Q: The target is a bacterial hydrogenase formation chaperone of the HypC/HybG/HupF family: MCLAVPGKIISIDSEQDAMFRIAKVSFDGVVKEVNLAMLPEAKIDDYVLVHVGSAISIVDEEDALFTLDILKKLDMEGLKEGELSEPEAD

The starting binder is an antibody Fv: VH: EVQLVQSGAEVKKPGASVKVSCKASGYTFTNYFMHWVRQAPGQGLEWIGYIIIFNGKTRYRRKFQGRVTMTADTSTSTVYMELSSLRSEDTAVYYCARQDLGDIHKFYWGQGTLVTVSS VL: DVQVTQSPSSLSASVGDRVTITCRSSQSLVSKFGTNRLSWYLHKPGKAPQLLIYEASSRESGVPDRFSGSGSGTDFTLTISSLQPEDFATYYCQQTLQHPLTFGQGTKVEIK

Predicted complex (target, then binder):
């Protein structure tokens, strides 16, 4: 089961169109490509919740950092924030 | 696995409209773009536009602007493309192609729908 | 609009032949992230197009390793190292850098 994980937008490939809004998002130093099509207002340095390679909401920095700190303290044994996988629907 | 099944072949007169459906099965949690692409006889593939399923926003290629309308019915997992003011050069096989947000390079294609516009 | 042009328009080949198809773009297809936004498709009459190569050189899952892509910027090549009977089809390159998405005119690979 995949969980939504907060990460920080560090760069955006194109602002031109929803289809081309691909971002590099940092999850406590691990960088992954994330689709921003659902969040046209998201900007570099925003924190976003990511589920299955797609950013689903913008969250404030304080809440994101708190969540990341909790996930880090859990030693990530049962939850790998850098391994955002395909949905379990299949 | 996502499978896309399109509506059957259509024969239309010039000036009419056609509405092609594309129904998805194999539900996933990801949102997606639904693209439409056509191929006229003896021609290559031509991109028409897309619809974003989660918010209904569309982007159309300029030559189709004003003649194409794409809509989605999430309750039935069906996307529609309507092309109006048909001309003989609109005769083509029309494909839907689903692009999941989480895997931007991967497209799932429908089987195609032949639309014939004859005078 | 970004134009992509394929060469040749058609070719005749035998099973086992090495086939190369080129695609030239009117402008660079390199994204801000340094990736080449070019895909290669295989298309047979009555069938849906099939993705072979994405980002110029990455093979899609389930695609045989006889298919390879190379090139960057404006010049790209699809290579079929040893043509098989199922490979007789029309091949398209597609740029995915910007709207409108555009395909090459196609290259028909026919049995000799």

Where do they meet?

A: Structures and outcomes here are all computed from predicted interfaces, not measured. Numbering runs sequentially along each chain rather than by an antibody scheme, and binder residues are marked heavy or light.

The site centres on a target loop carrying Asp17, Met19 and Phe20. Heavy Phe33, His35 and Tyr50 and light Leu101 surround target Met19, while heavy Arg59 forms a salt bridge with target Asp17. On one side, CDR-L1 covers the strands around target Ile12 and Ile22, and light Arg37 pairs with target Asp13. On the other, heavy Phe54 and Leu101 lie against target Ala37 and Met38.

Q: With the starting design as the reference, what does heavy Gly102Leu do?

A: It is predicted to be harmful. This CDR-H3 glycine just grazes target Val52 and Gly53, and with leucine the complex has no reliable pose. There may be too little room for a branched side chain.

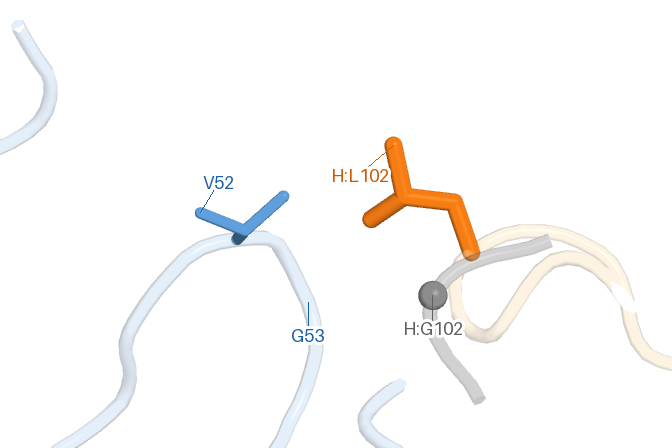
Heavy Gly102Leu beside target Val52 and Gly53, with the old residue in gray, the new in orange and the target in blue. Here and below, any dashes link polar atoms that lie close in one sampled model; the discussion ignores those that don't recur across predictions.

Q: What about heavy Tyr27Trp together with light Phe33Lys?

A: That candidate scores below the reference. Heavy Tyr27 has no consistent target contact, whereas light Phe33 spreads over target Ser11 to Asp13 and Ile22 to Lys24. The mutant cannot be placed with confidence. Losing the ring is the likelier cause, although the two mutations are not separated.

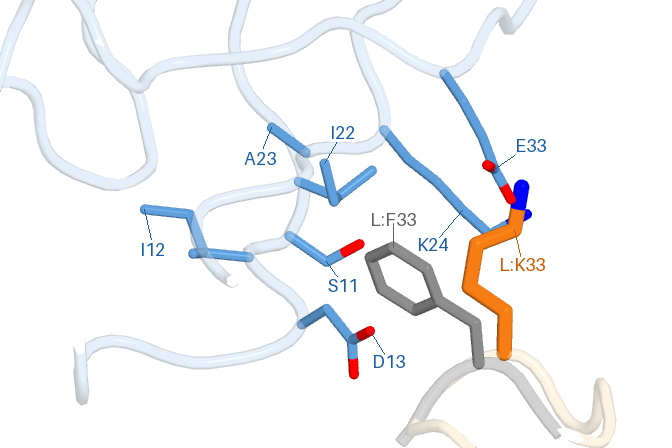
Light Phe33Lys, laid onto the reference pose, with target Ser11 to Asp13 and Ile22 to Lys24.

Q: How does heavy Leu101Asp fare?

A: The modelled interface deteriorates. The CDR-H3 leucine rests against target Asn35, Ala37 and Met38, and aspartate leaves the docking uncertain. A carboxylate on this uncharged patch would probably shed water without gaining a compensating partner.

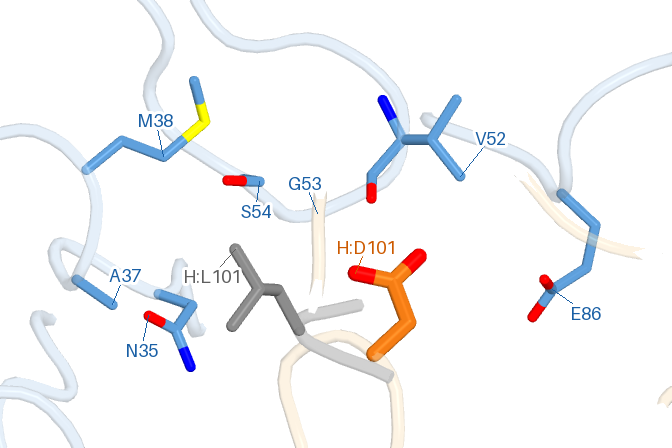
Heavy Leu101Asp, laid onto the reference pose, with target Asn35, Ala37 and Met38.

Q: And heavy Gln99Leu, in the same loop?

A: It is expected to be a weaker binder. The glutamine only brushes target Met19, and leucine yields no dependable pose. So slight a contact does not explain the loss.

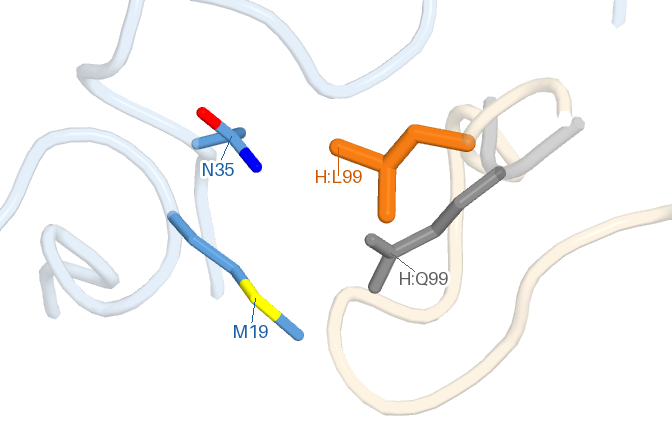
Heavy Gln99Leu, laid onto the reference pose, with target Met19 and Asn35.

Q: What happens with light Thr96Leu?

A: The modelled interface improves, and this candidate becomes the reference. The CDR-L3 threonine just reaches target Phe20; leucine lightly touches both Met19 and Phe20, and heavy Ile104 now settles against that phenylalanine too. The larger, nonpolar side chain plausibly helps enclose these two hydrophobic target residues, though its own contacts are slight.

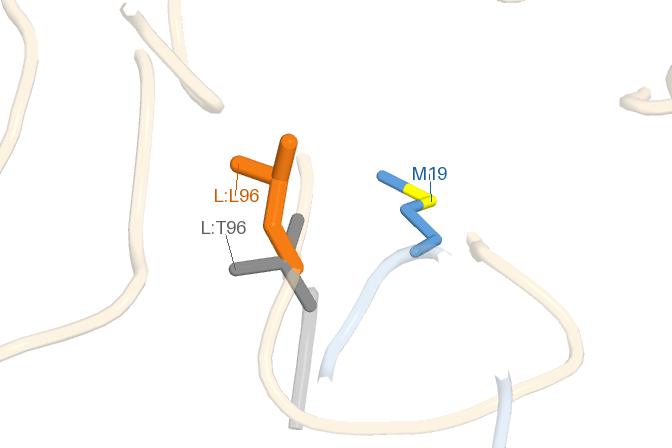
Light Thr96Leu beside target Met19.

Q: What comes of pairing light Phe33Tyr with light His99Phe?

A: The pair scores far below the new reference. There, light Phe33 covers the target strands and light His99, in CDR-L3, makes a backbone hydrogen bond to target Gln16. With both changed, no convincing pose emerges. The added hydroxyl or the larger ring at light 99 might fit poorly, but neither can be blamed alone.

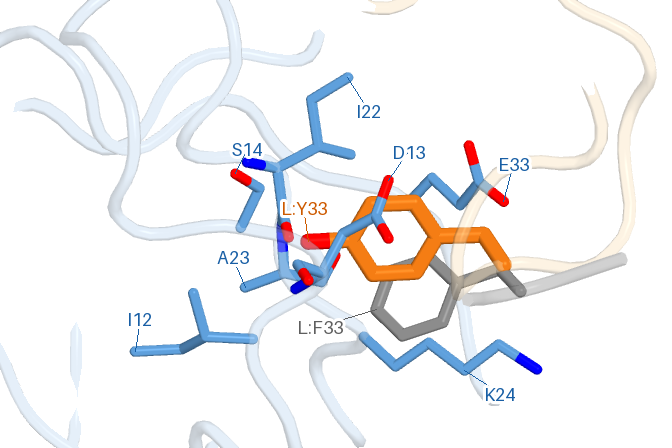
Light Phe33Tyr, laid onto the reference pose, with target Ile12 to Ser14 and Ile22 to Lys24.

Q: What is the effect of heavy His35Phe?

A: It is predicted to be very harmful. This CDR-H1 histidine sits against target Met19, and the mutant has no trustworthy placement. Phenylalanine often suits methionine, so the result suggests that histidine's smaller size or polar nitrogens matter here.

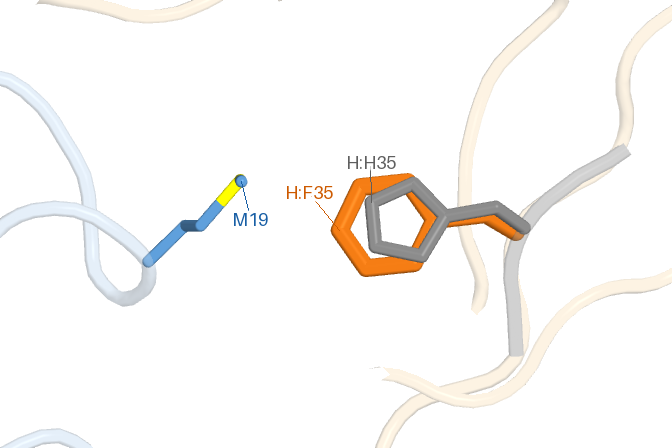
Heavy His35Phe, laid onto the reference pose, with target Met19.

Q: How about heavy Gly102Ser?

A: It is predicted to be harmless, scoring about level with the reference, which keeps glycine. Serine turns a glancing approach to target Val52 into a packing contact. A small side chain apparently fits, without adding a clear advantage.

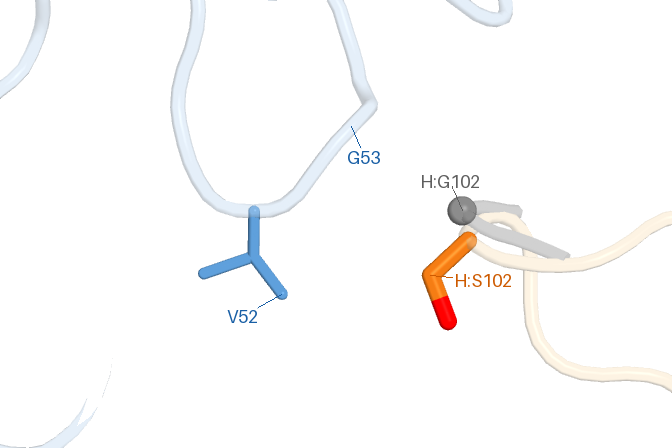
Heavy Gly102Ser beside target Val52 and Gly53.

Q: And heavy His35Trp combined with heavy Gln99Tyr?

A: The modelled interface deteriorates sharply. Both original residues lie against target Met19 in the current reference, and the double mutant finds no reliable pose. Two bulkier rings could crowd the space the methionine occupies, though their separate effects are unknown.

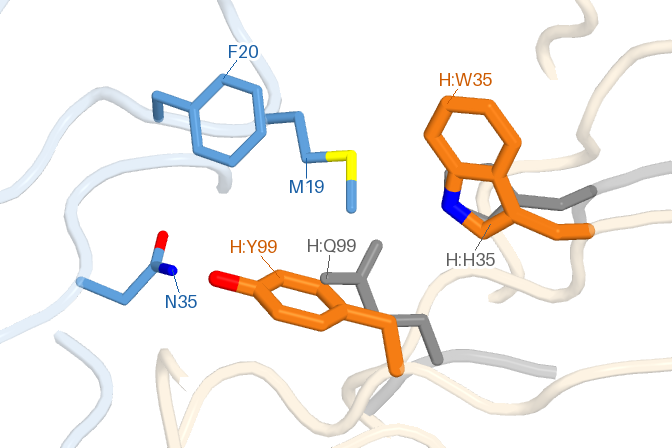
Heavy His35Trp and Gln99Tyr with target Met19, Phe20 and Asn35.

Q: Where does heavy Gly102Tyr rank?

A: It scores far below the reference. Glycine's faint contact with target Val52 and Gly53 gives way to an uncertain pose. With serine tolerated and both leucine and tyrosine unfavorable, a size limit is the simplest reading.

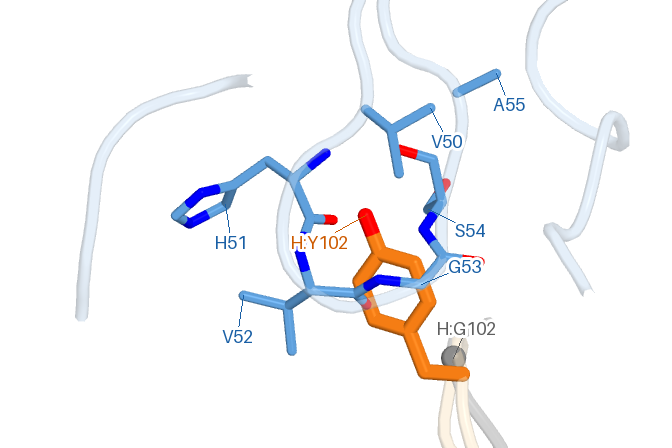
Heavy Gly102Tyr, laid onto the reference pose, with target Val50 to Ala55.

Q: What does heavy Arg59Lys do in CDR-H2?

A: It is predicted to be harmless but no better, so arginine stays. The salt bridge to target Asp17 dwindles to a marginal contact, and light Leu101 loses its packing against target Phe20. Meanwhile, light His99 gains a hydrogen bond to target Asp17 and contact with Phe20, which may offset those losses.

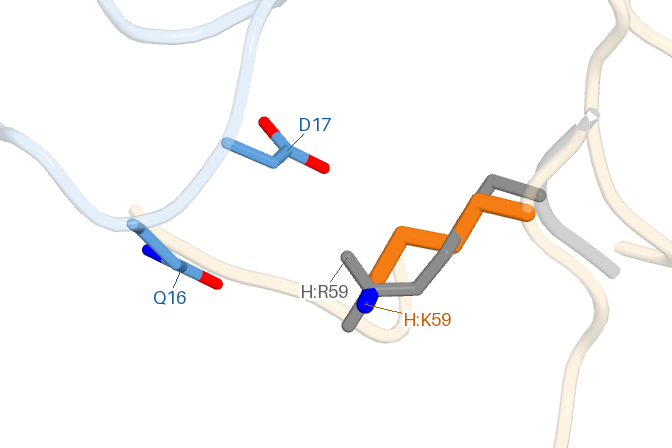
Heavy Arg59Lys beside target Gln16 and Asp17.

Q: And light Ser31Asp in CDR-L1?

A: That candidate is expected to be a weaker binder. Serine skims target Asp13, so aspartate brings two negative charges close together. Light Arg37 also loses its salt bridge to target Asp13 and pairs with target Glu33 instead. Repulsion probably outweighs both that new pairing and the contacts light His99 gains with target Asp17 and Phe20.

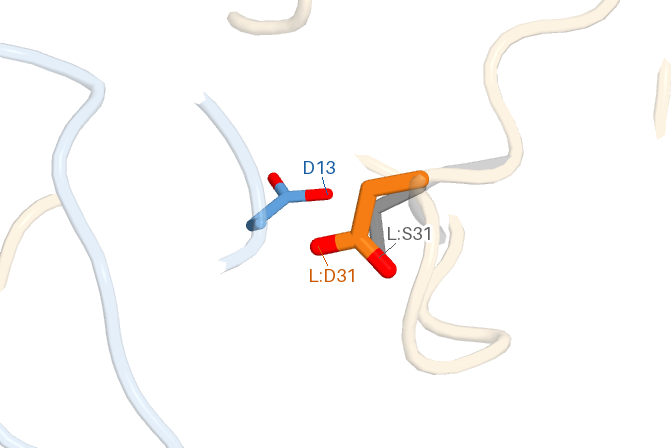
Light Ser31Asp beside target Asp13.

Q: How do heavy Phe107Leu and light His99Phe do together?

A: They are predicted to be very harmful. In the reference, heavy Phe107 of CDR-H3 grazes target Met19 and light His99 hydrogen-bonds to target Gln16; the mutant cannot be docked confidently. Both candidates containing light His99Phe fall steeply, which casts suspicion on it, but neither isolates it.

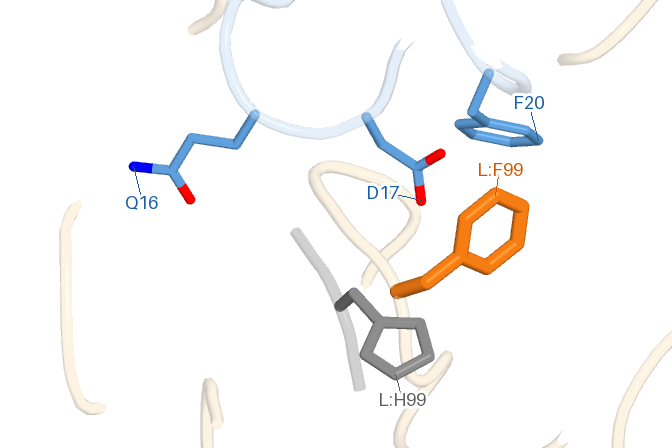
Light His99Phe with target Gln16, Asp17 and Phe20.

Q: What about heavy Asn31Asp?

A: It is expected to be a much weaker binder. This CDR-H1 asparagine leans on target Met38, and aspartate leaves no credible pose. The two side chains are nearly the same shape, so the likely problem is a negative charge beside a hydrophobic residue on an already acidic target.

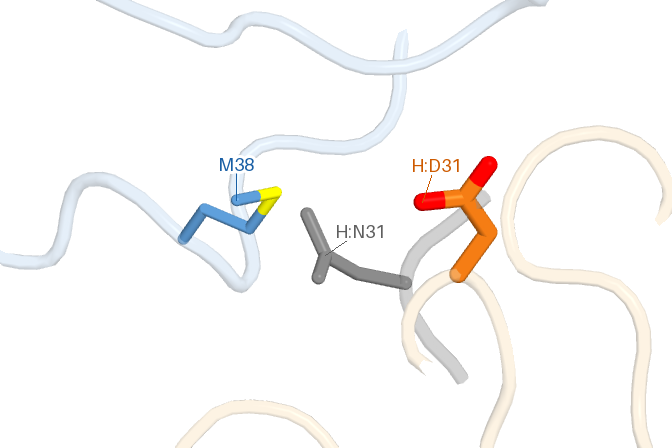
Heavy Asn31Asp beside target Met38.

Q: And heavy Asn31Tyr at that position?

A: It scores below the reference. Tyrosine still rests on target Met38, and light His99 even gains contacts with target Asp17 and Phe20. The contacts do not account for this decline.

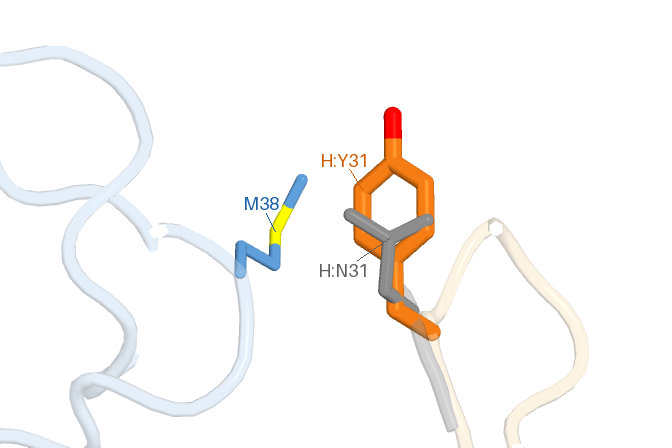
Heavy Asn31Tyr beside target Met38.

Q: What happens with heavy Ile52Leu plus heavy Phe54Met?

A: The pair is predicted to be helpful, and both mutations join the reference. Within CDR-H2, Ile52 scarcely reaches target Ala18, whereas Leu52 sits against target Ala37 and Met38. Heavy Met54 only brushes Met38, where the phenylalanine makes fuller contact.

Nearby, heavy Asn55, Lys57 and Arg59 gain packing against target Met38, Ala18 and Asp17 respectively, while heavy Leu101 gives up Met38. The loop seems to seat itself more broadly, but the credit cannot be divided between the mutations.

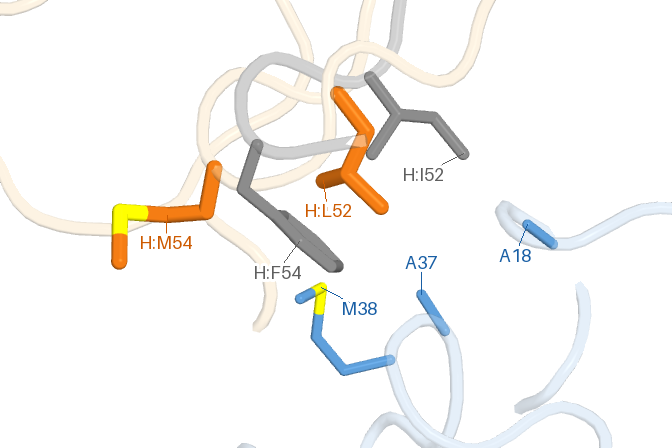
Heavy Ile52Leu and Phe54Met with target Ala18, Ala37 and Met38.

Q: How does light Phe33Arg compare?

A: The modelled interface deteriorates severely. Phenylalanine spans target Ser11 to Asp13 and Ile22 to Lys24, and arginine gives no dependable pose. As with the earlier lysine, a flexible, charged side chain is probably a poor substitute for a ring lying over two isoleucines, especially near target Lys24.

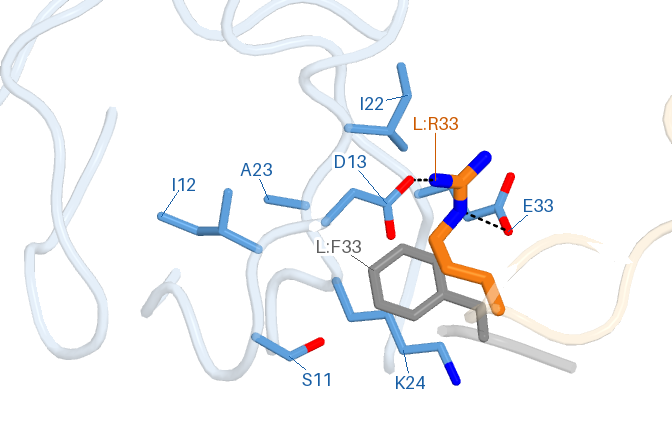
Light Phe33Arg with target Ser11 to Asp13, Ile22 to Lys24 and Glu33.

Q: What does light His99Val do?

A: It scores above the reference and is carried forward. Valine keeps the backbone hydrogen bond to target Gln16 and adds packing against Asp17. Light Leu96 now presses on target Phe20, and light Gln98 on target Gln16. Some packing is lost: heavy Phe33 with target Ala18, heavy Arg59 with target Asp17, and light Leu101 with target Phe20. On balance, a compact side chain may let CDR-L3 fit the target loop more closely.

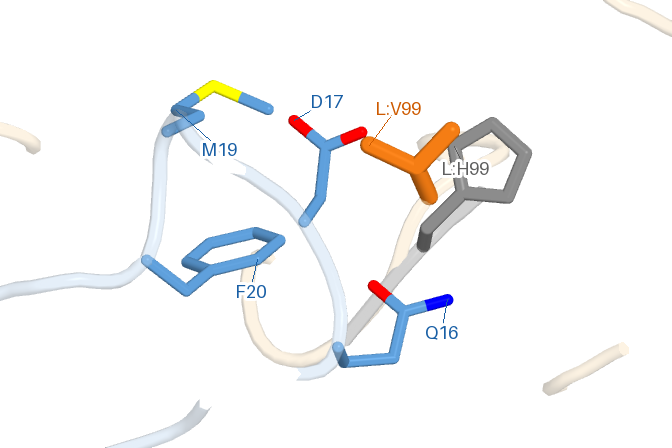
Light His99Val with target Gln16, Asp17, Met19 and Phe20.

Q: Which candidate is best overall?

A: The one carrying light Thr96Leu, heavy Ile52Leu, heavy Phe54Met and light His99Val. It scores far above the start, with moderate confidence in its predicted interface.

Its sequence is: VH: EVQLVQSGAEVKKPGASVKVSCKASGYTFTNYFMHWVRQAPGQGLEWIGYILIMNGKTRYRRKFQGRVTMTADTSTSTVYMELSSLRSEDTAVYYCARQDLGDIHKFYWGQGTLVTVSS VL: DVQVTQSPSSLSASVGDRVTITCRSSQSLVSKFGTNRLSWYLHKPGKAPQLLIYEASSRESGVPDRFSGSGSGTDFTLTISSLQPEDFATYYCQQLLQVPLTFGQGTKVEIK

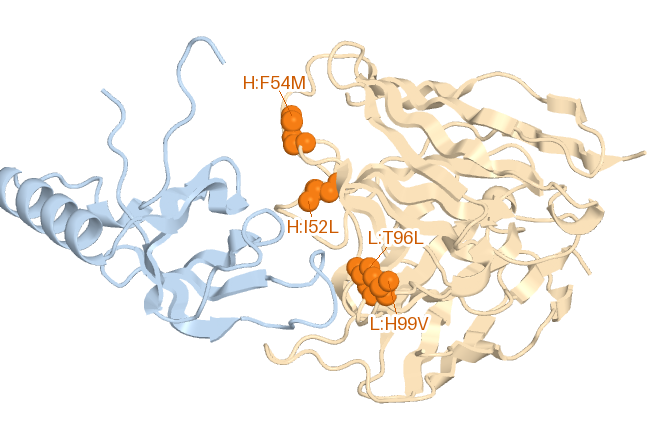
The final complex, with the target in pale blue, the binder in pale orange and side chains that differ from the start as orange spheres.

Q: So what does this target want from a binder?

A: The predictions favor a close, largely nonpolar fit around target Met19 and Phe20. Heavy Phe33, His35, Tyr50 and Gln99 and light Leu101 surround the methionine, with the histidine and glutamine preferred to the more hydrophobic replacements tried. Light Leu96 and heavy Ile104 meet the phenylalanine, and compact valine at light 99 suits target Gln16 and Asp17.

On the flanks, they favor phenylalanine at light 33 over the target strands, and heavy Leu52 with Met54 beside target Ala37 and Met38. Light Arg37 and heavy Arg59 supply positive partners for target Asp13 and Asp17, although lysine is tolerated at heavy 59.

They disfavor aspartate at light 31, heavy 31 and heavy 101, positive charge at light 33, tyrosine at heavy 31, larger rings at heavy 35 and possibly light 99, and bulky side chains at heavy 102, where glycine or serine fits.